A phenylalanine on a strand, with an aspartate beside it and a helix nearby, marked this site on hypoxanthine-guanine phosphoribosyltransferase, a purine salvage enzyme, here from an Acidimicrobiaceae bacterium.

Target sequence: MTSPRLHRTADEIASRIDELAIELVDWLDADTVVVGVLKGCLPFMADLVRRFPVPVEVDFLALSPFAPDSGRVRLTHDLSIDVSGRNVLLVEGVVDTGFRLDYLRRHLVAHGAVGVRVCTLFDRADRRVLPMGLDHVGFDTGASFLVGFGLDHRGEFRNLP

Starting minibinder, 79 residues: MKEKIIKLIDLILEFVNDPTPKQVKKFSKVLMDTNFSKRKRLKLVEILEDVVREDKDLDEKIRKEILKELEKLKEEVKN

Here is the predicted structure of the unmutated complex.
Amino acid sequence: MTSPRLHRTADEIASRIDELAIELVDWLDADTVVVGVLKGCLPFMADLVRRFPVPVEVDFLALSPFAPDSGRVRLTHDLSIDVSGRNVLLVEGVVDTGFRLDYLRRHLVAHGAVGVRVCTLFDRADRRVLPMGLDHVGFDTGASFLVGFGLDHRGEFRNLP
Amino acid sequence: MKEKIIKLIDLILEFVNDPTPKQVKKFSKVLMDTNFSKRKRLKLVEILEDVVREDKDLDEKIRKEILKELEKLKEEVKN
């Protein structure tokens, strides 16, 4: 059985991103680093950051499966900005099991981030394996797989209406 | 600074939809006009490489041409 599919219009997504930017405004400062989790973060991150009323530094992280004989993930693109002593906003397109996000939170703390918040456009909360608090959630989709905005696959996040 | 990173993200998204050597040159002009560190510039170029390598529908001749342009850009960033 495949997961149910949900469709959000471009206008619904844009309105929700407006709200997310408002939720974040009082927490953001000039020292905050916004870190996108590649590549699914890119459409969401561009729209989100465009709405911020203050300058922020932007960086990226990417994960892939570890070497062929491992089921663990590893960083393929690590931080290029020093986050020690700074707040970090971690931006994801979709969160499901929580394993990637747990790894990335630990990674940021290990590099000296003093506050880490997570903002995701879509939360597949019924797919969660690791309990975790998400700070800013665009849409709770349960176990549904969302198509249309292209956040799950690089080839699929283009051609949005 | 914020405008430049947003512009680069927009160019990456355009590249996802239409990967061409011309788009690499467009990206290169914006990237080299930044004050970003060598490491940050290199990471942004590597994002484009990932896009091209992961695009299963891209013509192989065009893919090779794009990767050649990206390698030139990486060398320019390193210098």

That phenylalanine was the target's Phe60. The binder's first helix lay against the target helix running through Leu42 to Arg50, while its third helix faced Asp59, Phe60 and the stretch from His77 to Ser80. All structures and outcomes here were computed, not measured, so each effect reflects how a prediction judged the interface. Each round edited the template, meaning the best design up to that point.

## Round 1: E54R

E54R left the ranking about where it was. The binder's Glu54, on the third helix, had formed a salt bridge with the target's Lys39, whereas arginine only grazed the target's Ser64 and Thr76. The bridge appeared to be dispensable, and the template stayed.

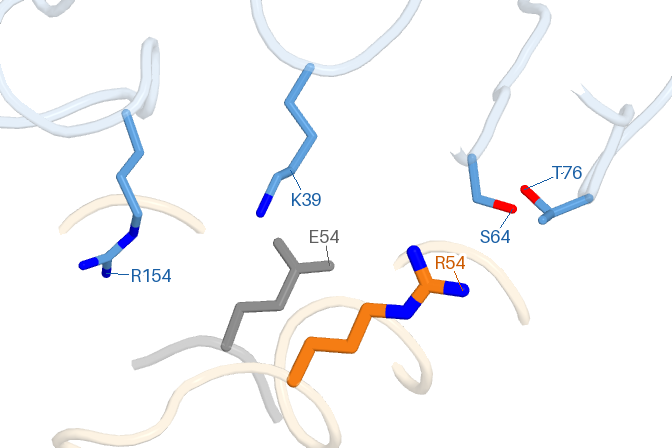
E54R near the target's Lys39, Ser64 and Thr76, with the old side chain in gray, the new one in orange and target residues in blue. Dashes in these pictures mark polar contacts in a single prediction; the description keeps to bonds found in a majority of the models.

## Round 2: I5V

With I5V, computed binding hardly moved, and the edit was not kept. Valine, one carbon smaller, rested against the target's Val58 as isoleucine had, suggesting that either could supply this nonpolar contact from the first helix.

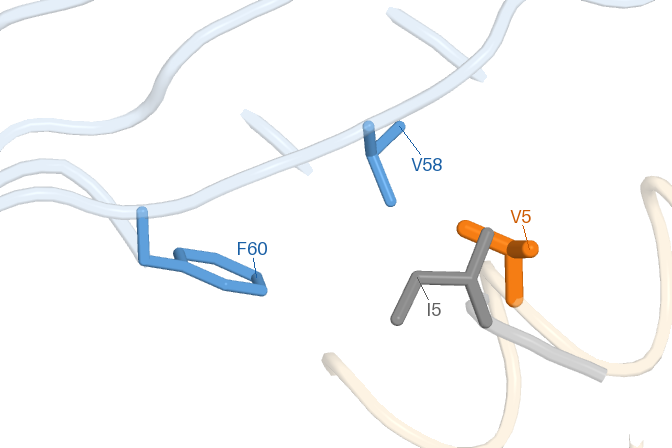
I5V beside the target's Val58 and Phe60.

## Round 3: I47L

I47L ranked worse and was dropped. Leucine kept this third-helix position's contact with the target's Leu38 and also reached His77. However, the binder's Ile9 left the target's Phe60, and its Arg39 lost a hydrogen bond to the target's Leu79 backbone. Moving the side chain's branch point may have disturbed the fit.

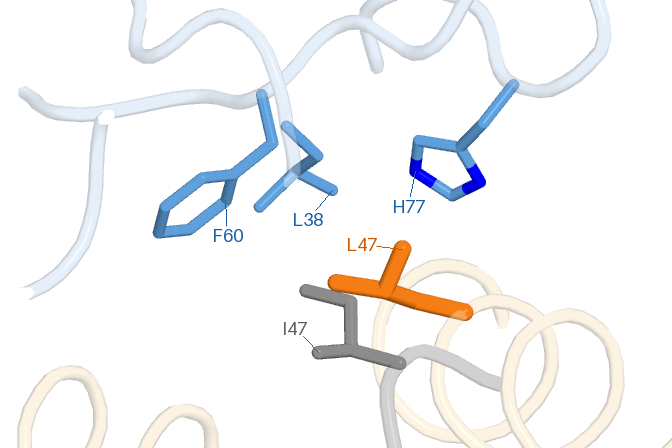
I47L with the target's Leu38, Phe60 and His77.

## Round 4: K43Y/D50S

K43Y/D50S came out behind in the prediction. The binder's Lys43 had made a salt bridge to the target's Asp59 and hydrogen bonds to the backbone of Phe60 and Asp78. In a shifted pose, tyrosine instead lay against the target's Leu38, Ala62 and His77, while serine gave up the hydrogen bond from the binder's Asp50 to His77. Either polar loss could have mattered, and neither edit was kept.

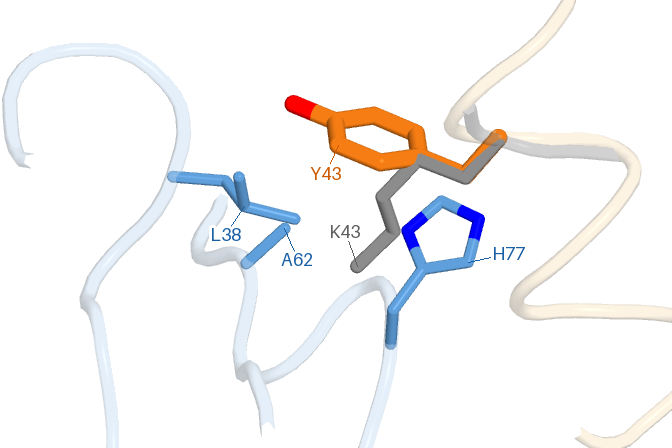
K43Y near the target's Leu38, Ala62 and His77, with the old binder laid onto the new pose.

## Round 5: K2G

K2G made no appreciable difference to computed binding. The binder's Lys2 had hydrogen-bonded to the backbone of the target's Val49 and Phe52, while glycine merely brushed Val56. The pose shifted, and new contacts, such as the binder's Phe36 against the target's Phe60, may have compensated. Lysine stayed.

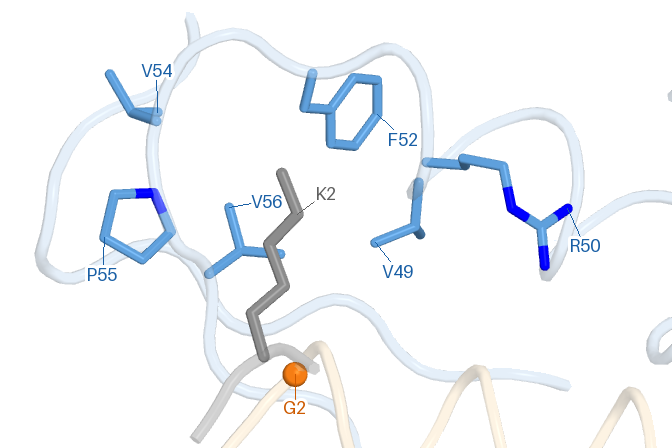
K2G near the target's Val49, Phe52 and Val56.

## Round 6: K2Q/K43R/L44I

K2Q/K43R/L44I was a predicted loss and was discarded. The edits replaced the binder's backbone-binding Lys2 and Lys43, along with Leu44, which had touched the target's Phe60. The variant could not be placed reliably, so its contacts were unknown and no single edit could be blamed.

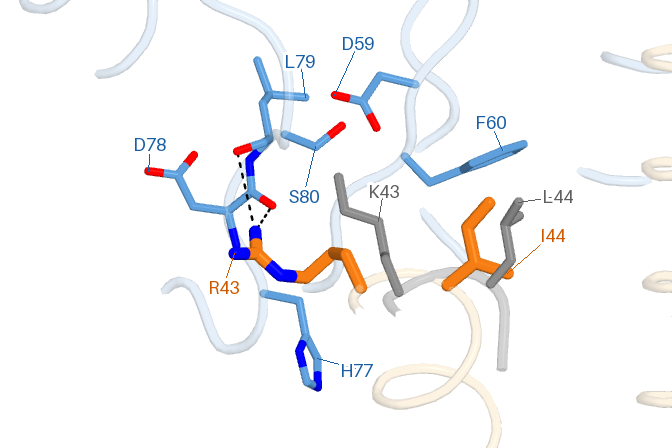
K43R and L44I by the target's Asp59, Phe60 and Asp78.

## Round 7: E54K

E54K ranked level with the template, which remained in place. Lysine lost the salt bridge to the target's Lys39 and found no lasting partner. As in round 1, reversing the charge here cost nothing evident.

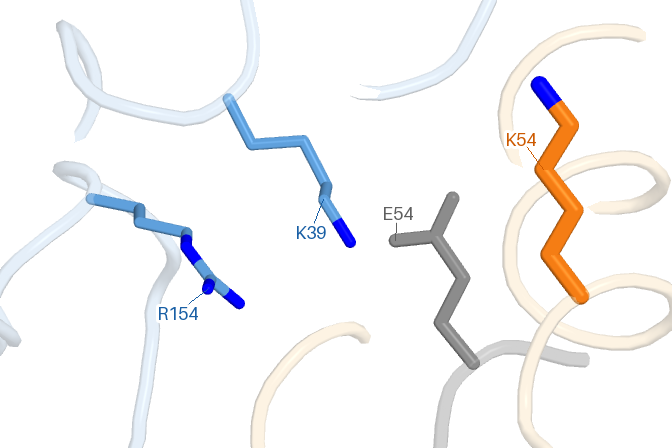
E54K near the target's Lys39 and Arg154.

## Round 8: L13W

L13W sent computed binding sharply up and gave a new template. The binder's Leu13, on the first helix, had touched the target's Leu42, Pro43 and Phe157, whereas tryptophan contacted only Leu42 and Pro43. Its broad ring plausibly covered that nonpolar patch more fully, since aromatic faces sit well against proline. Small contact changes elsewhere resembled those of neutral rounds, making them a less likely explanation.

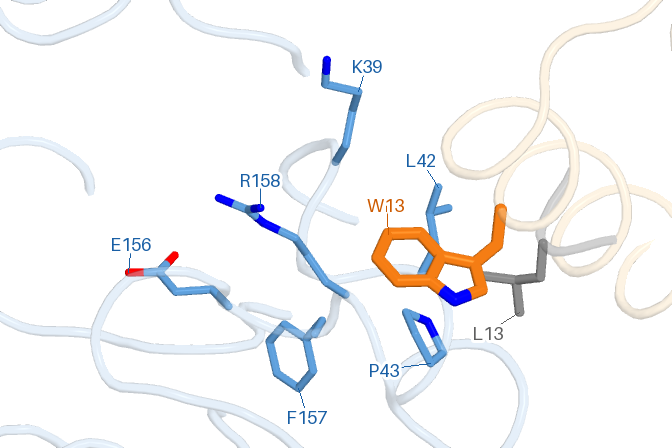
L13W with the target's Leu42, Pro43 and Phe157.

## Round 9: I47L

On the Trp13 template, I47L ranked far worse and was again set aside. Isoleucine had now been touching the target's Leu38 and His77, but leucine held only Leu38. One helical turn away, the binder's Lys43 lost its links to the target's Asp59 and Phe60 backbone. Leucine's shape again seemed to unsettle other contacts.

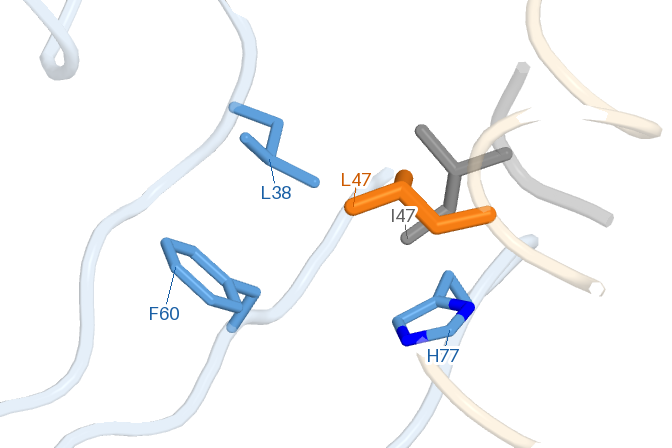
I47L among the target's Leu38, Phe60 and His77.

## Round 10: I6V/K40L

I6V/K40L came out ahead in the prediction, and both edits entered the template. On the first helix, valine preserved contact with the target's Val49 and Arg50. On the third, leucine stayed against the target's Ser80 but gave up lysine's contact with Ile81 and its hydrogen bond to the Val58 backbone. The binder's Lys43 gained a hydrogen bond to Ser80, which may have helped, though the credit could not be divided between the edits.

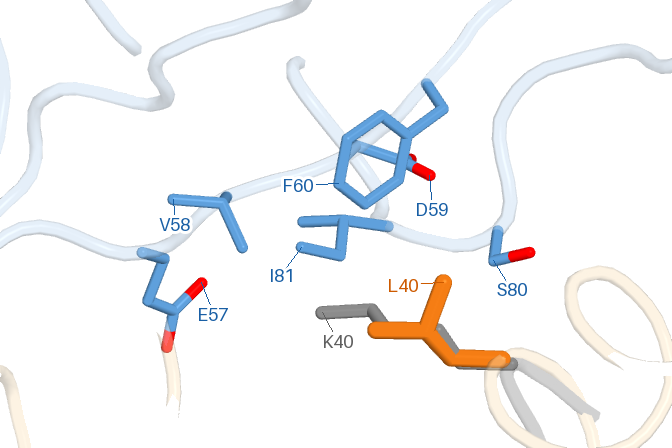
K40L near the target's Val58, Ser80 and Ile81.

## Round 11: K7E

K7E brought a large predicted loss, so lysine was retained. Neither side chain at this first-helix position held a steady contact with the target. Elsewhere, the binder's Phe36, Leu40 and Lys43 lost touch with the target's Val58, Ser80 and His77, respectively. An indirect effect of the charge reversal was possible, but the contacts did not explain so large a drop.

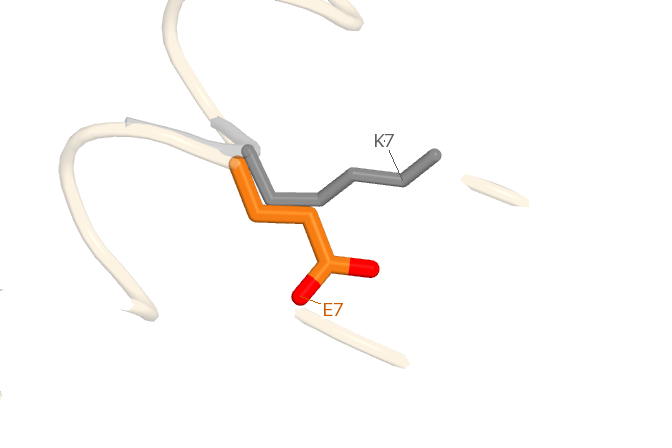
K7E, with no target residue close enough to be drawn.

## Round 12: W13I/K43Y/I47T

Computed binding fell steeply with W13I/K43Y/I47T, and the template stood. The edits removed the ring over the target's Leu42 and Pro43, took away the charge facing its Asp59, and made the side chain facing its Leu38 more polar. Each was a plausible cost, but no trustworthy pose emerged to show what had happened.

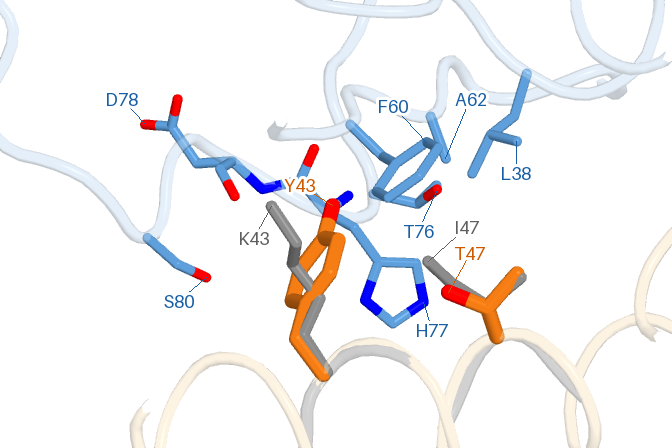
K43Y and I47T near the target's Leu38, Phe60 and His77, with the variant laid onto the earlier design's pose.

## Round 13: I12M/R39K/I47V

I12M/R39K/I47V ranked better and became the template. Methionine took over isoleucine's contact with the target's Leu42. The binder's new Lys39 stayed against the target's Ser80, without arginine's hydrogen bond to the Leu79 backbone. Valine, which branches next to the backbone as isoleucine does, kept the target's Leu38 and His77. With no new partners, the contacts did not reveal which edit helped.

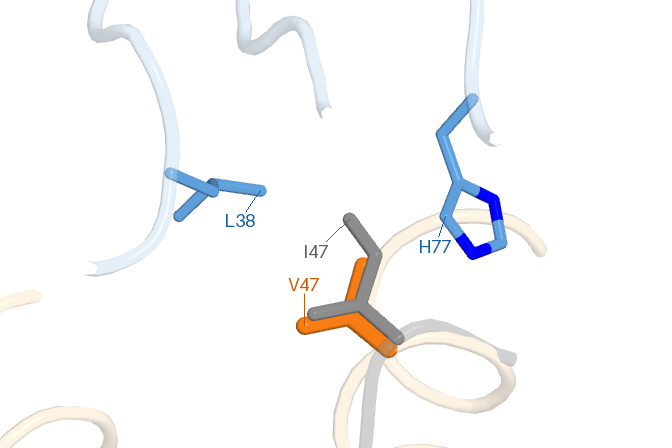
I47V against the target's Leu38 and His77.

## Round 14: K2R/K43I/E46A

With K2R/K43I/E46A, computed binding went down, and none of the edits was kept. Arginine retained the hydrogen bond to the target's Phe52 backbone but lost the one to Arg50. Alanine, like glutamate before it, only skimmed the target's His77. Isoleucine touched the target's His77 and Ser80 but could make none of lysine's polar bonds, the likeliest source of the decline.

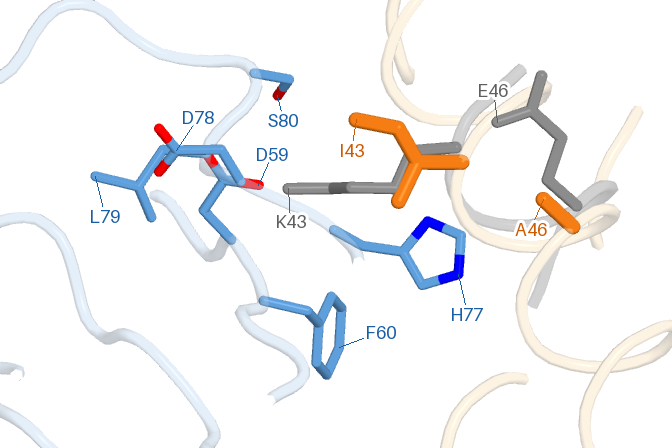
K43I and E46A near the target's Asp59, His77 and Ser80.

## Round 15: M12V/K43E/E54Q

M12V/K43E/E54Q fell far behind in the prediction and was abandoned. No dependable pose was found. Glutamate at binder position 43 would have faced the target's Asp59 and backbone carbonyls, so repulsion was a reasonable suspect. The edits also shortened the side chain on the target's Leu42 and neutralized the partner of its Lys39, leaving the cause uncertain.

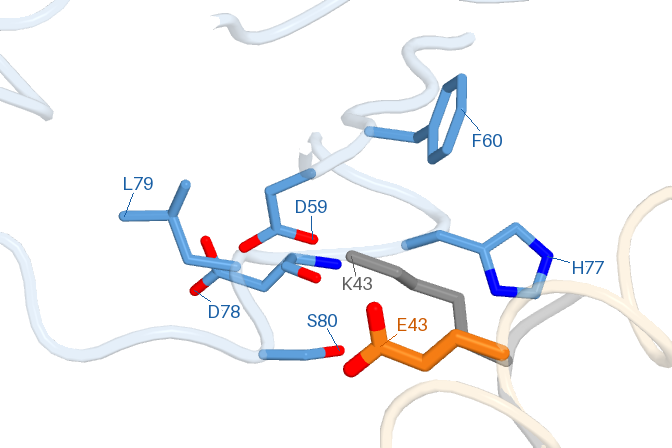
K43E by the target's Asp59, Phe60 and Asp78, with the variant laid onto the earlier design's pose.

## Round 16: K39Q/K43M/E46H

K39Q/K43M/E46H ranked worse, leaving the template unchanged. Glutamine still met the target's Ser80, and histidine remained at the fringe of its His77. Methionine preserved lysine's nonpolar contacts with the target's Phe60 and His77, but not the salt bridge or hydrogen bonds. This suggested that a long, flexible chain was insufficient without the charged tip.

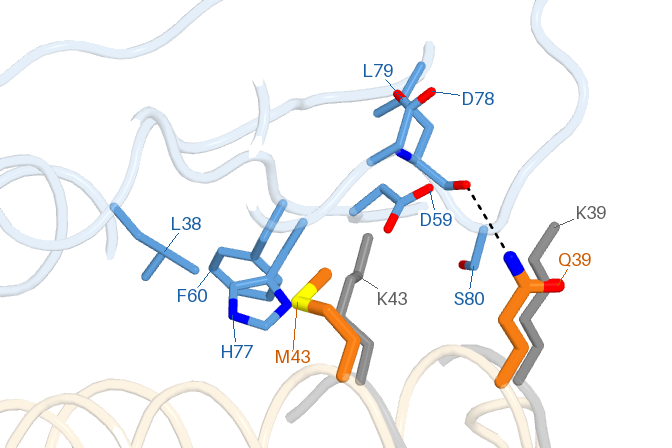
K43M and K39Q near the target's Asp59, Phe60, His77 and Ser80.

## Round 17: K43Y

K43Y alone was a large predicted loss and was not adopted. Tyrosine touched only the target's His77, giving up the salt bridge to Asp59 and the hydrogen bonds to Phe60, Asp78 and Ser80. This edit isolated binder position 43, supporting the inference that lysine's compact ammonium group suited this cluster of oxygen atoms.

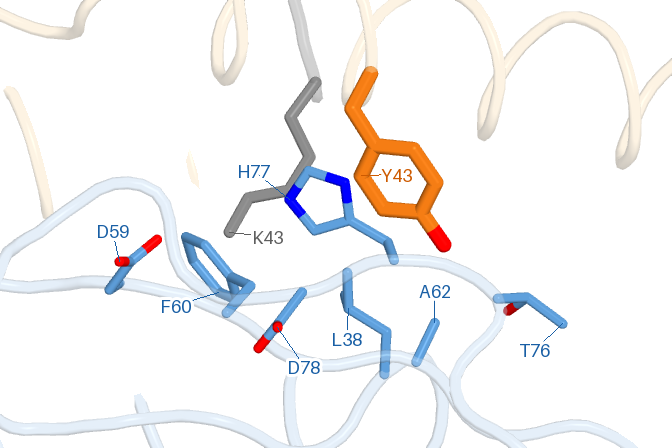
K43Y with the target's Asp59, Phe60, His77 and Asp78.

## Round 18: V6P/D10E/L40M

V6P/D10E/L40M produced neither a clear predicted gain nor a loss, and the template stayed. Proline kept contact with the target's Arg50 but lost Val49. Glutamate preserved the salt bridge to Arg50 while approaching the like charge of the target's Asp47. Methionine extended from the target's Ser80 to Asp59 and Ile81. These changes may have offset one another, or each mattered little.

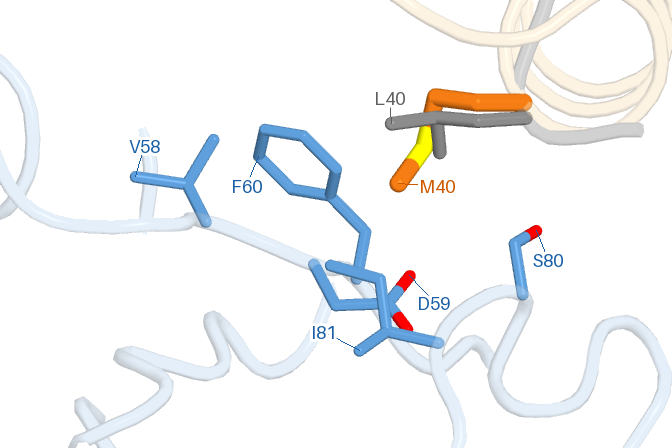
L40M near the target's Asp59, Ser80 and Ile81.

## What the predictions favored

The best design came from round 13 and carried I6V/I12M/L13W/R39K/K40L/I47V. It ranked far better than the start, with a confidently predicted interface.

Final sequence: MKEKIVKLIDLMWEFVNDPTPKQVKKFSKVLMDTNFSKKLRLKLVEVLEDVVREDKDLDEKIRKEILKELEKLKEEVKN

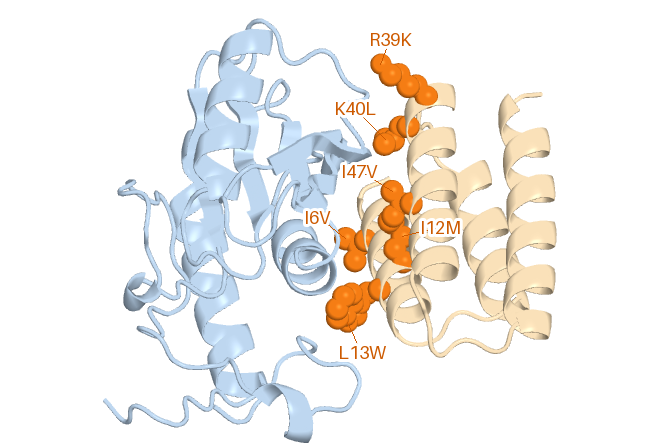
The whole final complex, with the target in pale blue, the binder in pale orange and side chains that differ from the start as orange spheres.

The predictions favored a broad aromatic side chain at binder position 13, over the target's Leu42 and Pro43. Nonpolar binder residues at 5, 6, 9, 12 and 44 covered the surface from the target's Leu42 and Val49 to Val58 and Phe60, although Ile9 was never edited. The binder's Asp10 paired with the target's Arg50.

On the third helix, the predictions favored lysine at binder position 43, engaging the target's Asp59, Ser80 and nearby backbone. Every variant that replaced it ranked worse, though only tyrosine was tried alone. Binder position 47 suited isoleucine or valine against the target's Leu38 and His77, while positions 2, 5 and 54 tolerated the single edits tried on the starting design.

The changes to avoid in the binder, by these predictions, were leucine at 47, glutamate at 7 despite its lack of direct contact, and loss of the lysine at 43.